# Mutational analysis of a minibinder against riboflavin synthase

The starting design is a helical minibinder of 79 residues that lies against the C-terminal helix of its target, bacterial riboflavin synthase.

Target sequence: MFTGLIRQNGILRERSGKTIRIDCDMARLQPAHGDSVAVNGACLTVVRMHEDGFGADLLDETLELTTLGRLETGSRLNLEPALRFGDSLGGHLLSGHVEGMGQVVRKVSRNDGDCELSVSIPHALNIYAIHKGSIAIDGVSLTIHELEDHAVVLELIPETLAATNLGGLSEGDKVNLEMDMMVKTVQHSVERILAAMNKD

Starting design: DEFERLRREFGRRFPDEEGRRLAAFAEAFEPLDPDRAVRLVRALLEASAEDRRNLHLLLEMWSDDPAEAARRFERRIRQ

Backbone model:
């Protein structure tokens, strides 16, 4: 489980087939072999440890559903180690299971340093996007400021832009999405009510 | 007439704040789609407590105004 509060950025050193090697500050991250680390929001298992980073193996589903199969060497990666007992909860609760990709449709930098980011949402996930609800973009916990047709509008403060890879996004870039688990539960209940309305 | 009968039944069974807010929502929805409003109250009478609470939570996340929540629900049904 994760929170969407990014602890550091890593750099994609290499992706070869289904393996990935990430450069990062291992003294800061302190993973153990077999630990879970969210990489741009995708939960990966640490299977190789190096002095300057770690390696993980990717499932076929992860290559298909996430940006991890598309990133180039040198890409910046948002890293979050899995929650440990007693950790503070700052963002919202995340599984690290990316549900699909969105695309940046608009990015507007403002004079005060804030940034407005609009991200498209696949149709199947759209019902889970709620005004003032939570969403994870590349593993970053954010509040949905506004809803547009097939997109969410997010407000990024300078701290978030500096601490995550979101500051480097451009229009057309793809990002990993995880929708809010609480909203999914709520929407499943609503679907049961709608189904009951259609009986007889 | 049938809507009013069912809504009064719902109010008797669920007199708490959640029930009152769901009733207000159903009242605001009725002029948008009267037939589905009857089905909505009937479904709410038969729904689990969890499902009623979760609908109430969704409606509050959408809007404090029952009329706006009703319009959003109507759009949801049309999808």
């Amino acid at each position: 489980m994760f929170t969407g509060l990014i602890r550091q950025n890593g750099i994609l050193r290499e992706r070869s087939g289904k393996t990935i090697r990430i450069d990062c500050d291992m003294a800061r991250l302190q993973p153990a072999h077999g630990d879970s680390v969210a990489v741009n929001g995708a939960c990966l298992t640490v299977v190789r440890m190096h002095e300057d980073g770690f390696g993980a193996d990717l499932l076929d589903e992860t290559l298909e559903l996430t940006t991890l199969g598309r990133l180039e060497t040198g890409s910046r990666l948002n890293l979050e180690p899995a929650l440990r007992f007693g950790d503070s909860l700052g963002g919202h609760l995340l599984s690290g299971h990316v549900e699909g990709m969105g695309q940046v449709v608009r990015k507007v930098s403002r004079n005060d340093g804030d940034c407005e980011l609009s991200v498209s949402i696949p149709h199947a996930l759209n019902i889970y996007a709620i005004h003032k609800g939570s969403i994870a973009i590349d593993g970053v916990s954010l509040t949905i400021h506004e809803l547009e047709d097939h997109a969410v509008v997010l407000e990024l403060i300078p701290e978030t832009l500096a601490a995550t890879n979101l500051g480097g996004l451009s229009e057309g870039d793809k990002v990993n999405l995880e929708m809010d688990m609480m909203v999914k539960t709520v929407q499943h209940s609503v679907e049961r009510i709608l189904a009951a309305m259609n009986k007889d | 007439d049938e809507f009013e009968r069912l809504r009064r039944e719902f109010g008797r069974r669920f007199p708490d704040e959640e029930g009152r807010r769901l009733a207000a929502f159903a009242e605001a929805f009725e002029p948008l789609d009267p037939d589905r409003a009857v089905r909505l109250v009937r479904a709410l009478l038969e729904a689990s407590a969890e499902d009623r609470r979760n609908l109430h939570l969704l409606l509050e996340m959408w809007s404090d105004d029952p009329a706006e929540a009703a319009r959003r629900f109507e759009r949801r049904i049309r999808q």

On binder helix 4, D51 and N54 make polar contacts around target S189, while L55, L58 and M61 follow a hydrophobic stripe formed by target I193, V190 and V186. Helix 3 covers target A196 and M197, and helix 5 rests against target L194. All structures and binding changes described here are computational predictions, not observations. Each design is compared with its parent, the best design up to that point.

## D51L

Binder D51 forms a hydrogen bond with target S189 and a salt bridge with R192, and also touches I193. With D51L, the design is predicted to bind far more loosely than the parent. Leucine reaches the same residues but makes neither polar bond, suggesting that nonpolar contact here is a poor substitute.

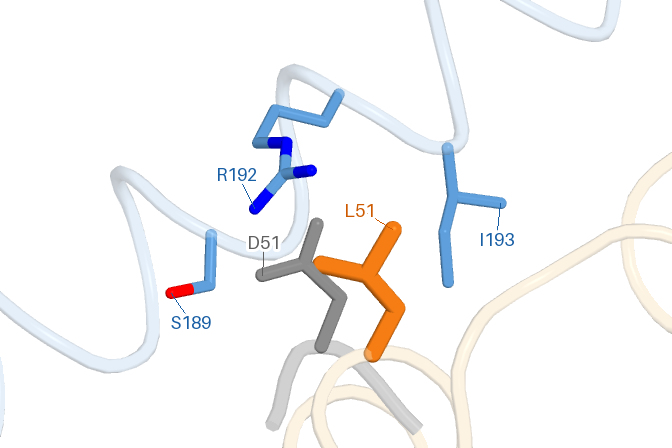
D51L beside target S189, R192 and I193, with the old side chain gray, the new one orange and target residues blue. Throughout, dashed lines are the polar contacts of just the one model drawn; the description keeps to bonds found in a majority of the models.

## R39M/R76L

Binder R39 lies against target M197, while R76 hydrogen-bonds to target Q187, pairs with E191 and touches L194. Introducing R39M/R76L weakens predicted binding. M39 retains its neighbor, whereas L76 shifts to target I127, and binder W62 and R72 gain hydrogen bonds to the nearby target backbone. Leucine may offer too little to repay the lost arginine contacts, although the two mutations cannot be separated.

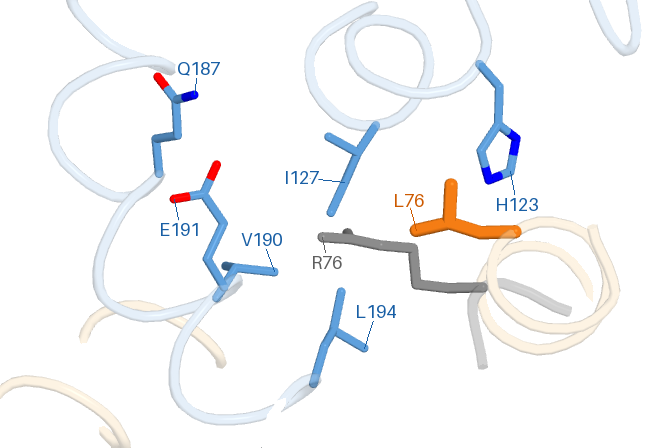
R76L with target H123, I127, Q187, V190, E191 and L194.

## N54G/W62E

Binder N54 contacts target V186 and hydrogen-bonds to S189; binder W62 only grazes target I130. Carrying N54G/W62E, the design is expected to bind more weakly than the parent. G54 makes little contact, and E62 settles against target I130. A carboxylate beside a hydrophobic side chain is a plausible liability, but the lost hydrogen bond may also contribute.

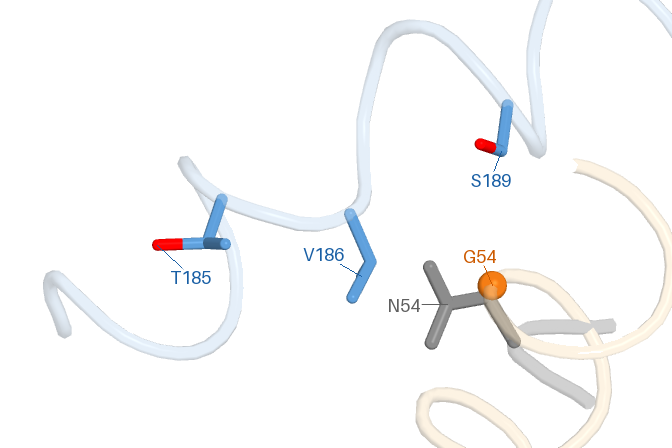
N54G with target T185, V186 and S189.

## R36Y/A43F

In binder helix 3, R36 skims target M197 and A43 sits against target A196. Against the parent, the R36Y/A43F design loses on predicted affinity. Both rings reach target M197, and F43 also meets I193, but binder R39 and L55 lose their respective contacts with those residues. The added bulk may simply displace existing packing.

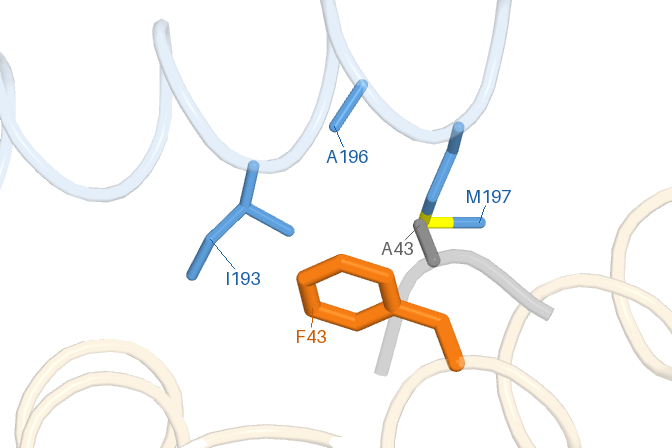
A43F with target I193, A196 and M197.

## R36K

Here binder R36, at the fringe of target M197, is changed alone. R36K has essentially no effect on predicted binding. Lysine lies closer against M197 and binder L57 gains contact with target V186, but an exchange that preserves charge at the interface edge appears to matter little. The starting design remains the parent.

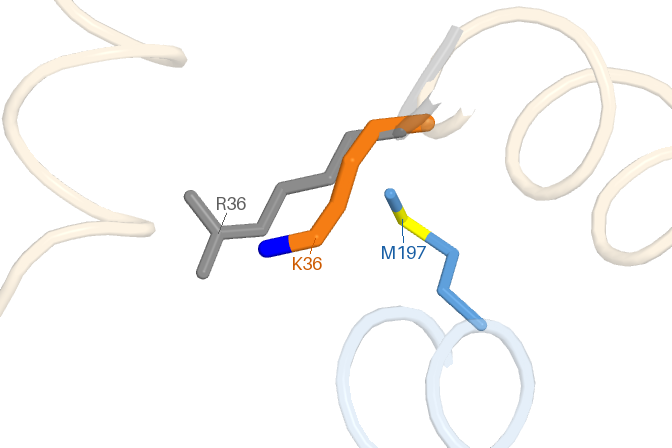
R36K beside target M197.

## R76Y

Tyrosine replaces binder R76, the partner of target Q187, E191 and L194. The resulting design is modelled as a tighter binder than the parent. Y76 gives up those contacts and lies against target H123 and I127. In addition, binder W62 hydrogen-bonds to the I127 backbone, binder M61 reaches target V183, and binder E46 pairs with target K199. The broad ring probably covers the H123/I127 patch better than leucine does. R76Y is carried forward.

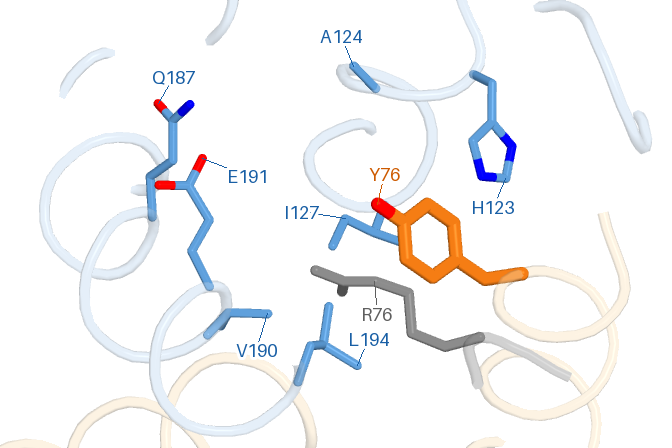
R76Y with target H123, I127, Q187, E191 and L194 among the surrounding residues.

## L57M/R75D

In the new parent, binder L57 contacts target V186, and binder R75 forms a salt bridge with target D149. Placing L57M/R75D in the binder weakens computed binding. M57 scarcely reaches V186, D75 only brushes target H150, and binder E46 loses its salt bridge. Repulsion between D75 and D149 is a likely cost, possibly compounded by looser packing at position 57.

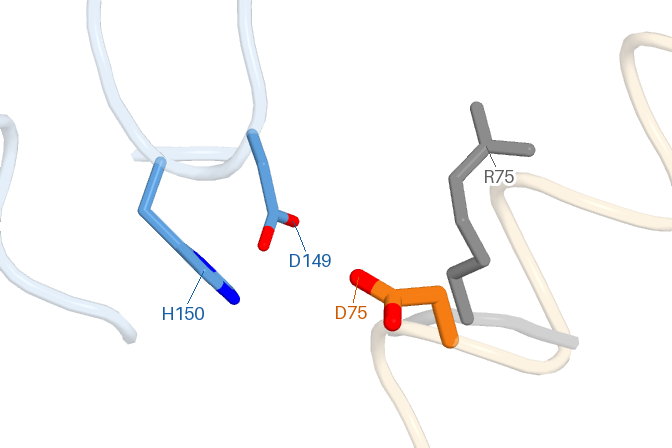
R75D near target D149 and H150.

## L40M/L44P

Binder L40 rests on target M197, and L44 lightly touches target I193. With L40M/L44P, the design is predicted to be a weaker binder than the parent. M40 preserves the M197 contact, but P44 has no persistent partner and the bridge from binder E46 to target K199 disappears. Proline lacks a backbone amide hydrogen and may distort helix 3, although its effect is not isolated.

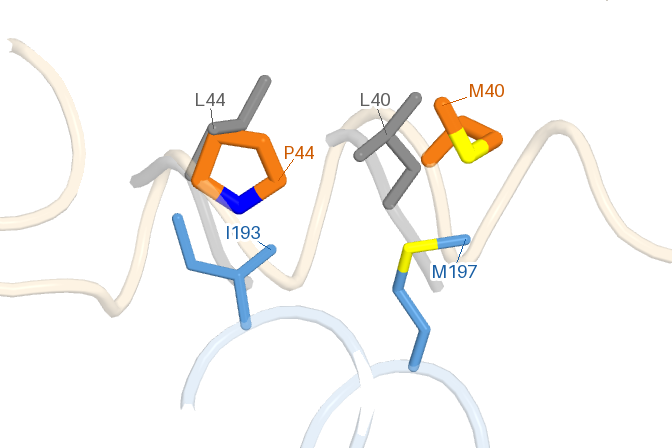
L40M/L44P with target I193 and M197.

## A43M

Binder A43, which faces target A196, now becomes methionine. The A43M design falls behind the parent in computed affinity. M43 meets target I193 instead of A196, and binder E46 again loses target K199. Together with R36Y/A43F, this suggests that a small side chain lets helix 3 sit closer to the target.

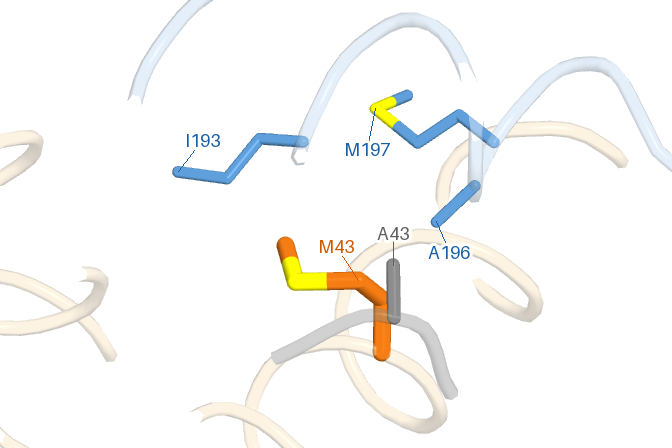
A43M with target I193, A196 and M197.

## D51T/L55F

Binder D51 bonds to target S189 and R192, and both it and binder L55 touch target I193. D51T/L55F leaves predicted binding about the same, and the parent is retained. T51 contacts S189 and I193 without either polar bond, while F55 stays on I193. Threonine may be better tolerated than leucine at position 51, or the aromatic ring may offset its cost.

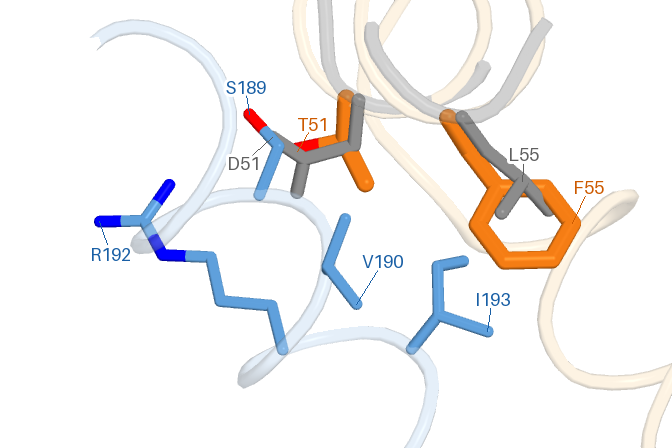
D51T/L55F with target S189, V190, R192 and I193.

## D51T/R72L

This design alters binder D51, the partner of target S189 and R192, and binder R72, which hydrogen-bonds to the backbone of target N126 and A129. The result is modelled as a far looser binder than the parent. T51 keeps only target I193, L72 touches target H131, and binder Y76 loses target H123. Since D51T is tolerated alongside L55F, suspicion falls on the lost arginine bonds, though the comparison does not isolate R72L.

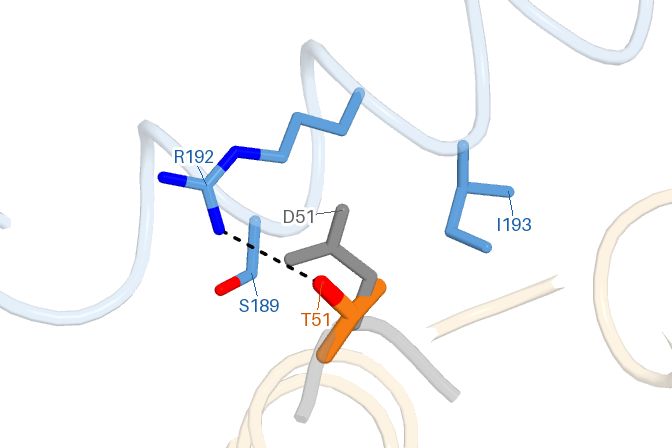
D51T with target S189, R192 and I193.

## N54G/L55Y

Binder N54 touches target V186 and hydrogen-bonds to S189, while its neighbor L55 contacts target I193. Together, N54G/L55Y strengthen predicted binding. G54 makes only glancing contact, but Y55 spans target V190 and I193; binder L44 also closes on I193, and binder D51 on target R192. Wider coverage of the hydrophobic stripe probably helps, perhaps with glycine making room, but neither mutation is evaluated alone. Both are carried forward.

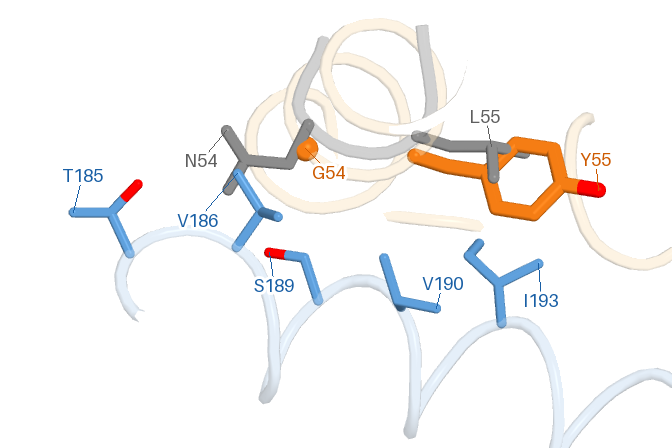
N54G/L55Y with target T185, V186, S189, V190 and I193.

## W62D/R72I

Binder W62 lies against target I127 and hydrogen-bonds to its backbone, while binder R72 bonds to the backbone of target N126 and A129. Carrying W62D/R72I, the design is expected to bind far more weakly than the parent. It cannot be placed reliably on the target, so new contacts cannot be assigned. Neither replacement side chain can donate the original hydrogen bonds, which may explain the loss.

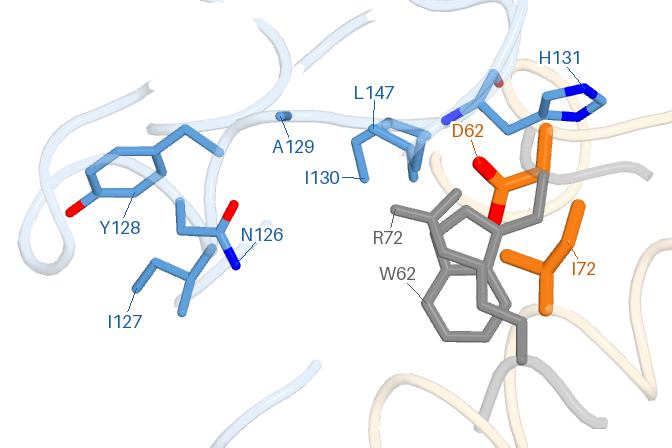
W62D/R72I with target N126 through H131 and L147.

## W62L

Leucine alone replaces binder W62, whose indole both touches target I127 and bonds to its backbone. Against the parent, the W62L design loses heavily on predicted affinity. L62 still contacts I127 but forms no hydrogen bond, and a new bond from binder R72 to that backbone does not compensate. The position appears to need the indole's donor group, its broad surface, or both.

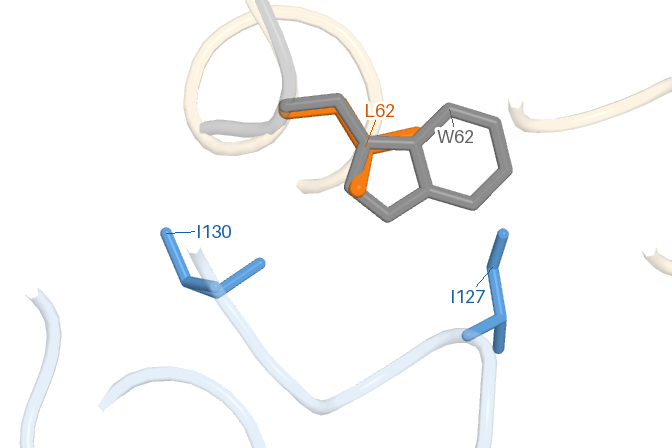
W62L beside target I127 and I130.

## G54F/R72V

Binder G54 lies just within reach of target V186, S189 and V190, and binder R72 holds the backbone of target N126 and A129. G54F/R72V greatly weakens predicted binding. No dependable bound arrangement emerges, so contacts cannot explain the result. Phenylalanine may crowd the target helix, and valine cannot reproduce the arginine's hydrogen bonds.

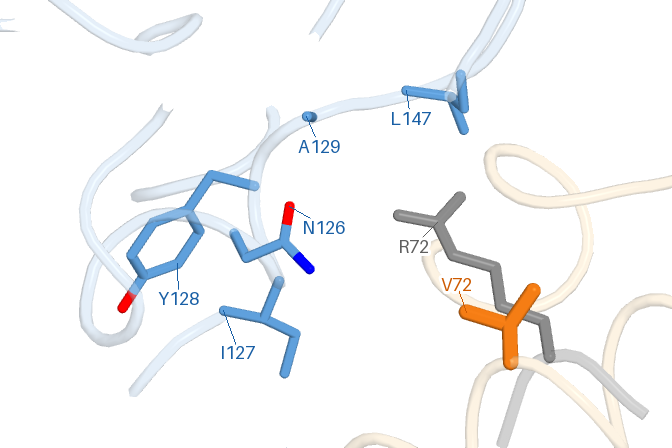
R72V with target N126 through A129 and L147.

## N54G/L55Y/R76Y and the preferences of the target

The best design overall carries N54G/L55Y/R76Y. It has a confidently modelled interface and is predicted to bind far better than the starting design.

Final design: DEFERLRREFGRRFPDEEGRRLAAFAEAFEPLDPDRAVRLVRALLEASAEDRRGYHLLLEMWSDDPAEAARRFERYIRQ

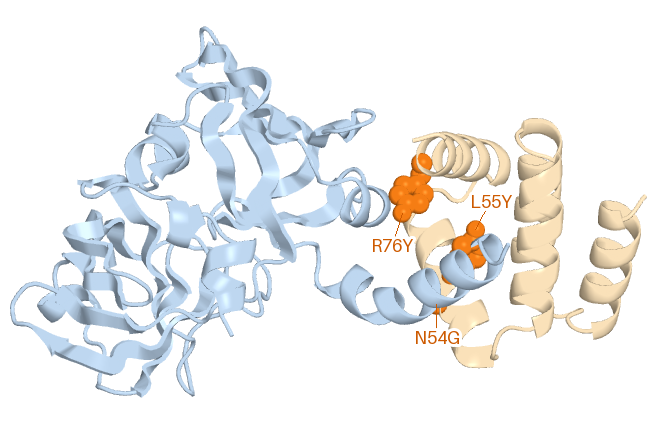
The final complex, with the target pale blue, the binder pale orange and the side chains that differ from the start as orange spheres.

The predictions favor a binder that engages two target surfaces. Along the C-terminal helix, binder L40, L44, Y55, L57, L58, M61 and F73 cover hydrophobic side chains from target V183 to M197, with tyrosine at position 55 favored in combination with glycine at 54. Position 43 is best kept small. Aspartate at 51 complements target S189 and R192, although threonine is tolerated alongside F55.

On the second surface, around target H123 to A129, the predictions favor tyrosine at binder position 76 for aromatic packing, and tryptophan at 62 and arginine at 72 as donors to the target backbone. A positive charge at 75 suits nearby target D149.

The clearest substitutions to avoid are leucine at binder positions 51 and 62 and a bulky residue at 43. Aliphatic residues at 72, acidic residues at 62 or 75, and proline at 44 also accompany weaker predicted binding, though that evidence comes only from paired mutations.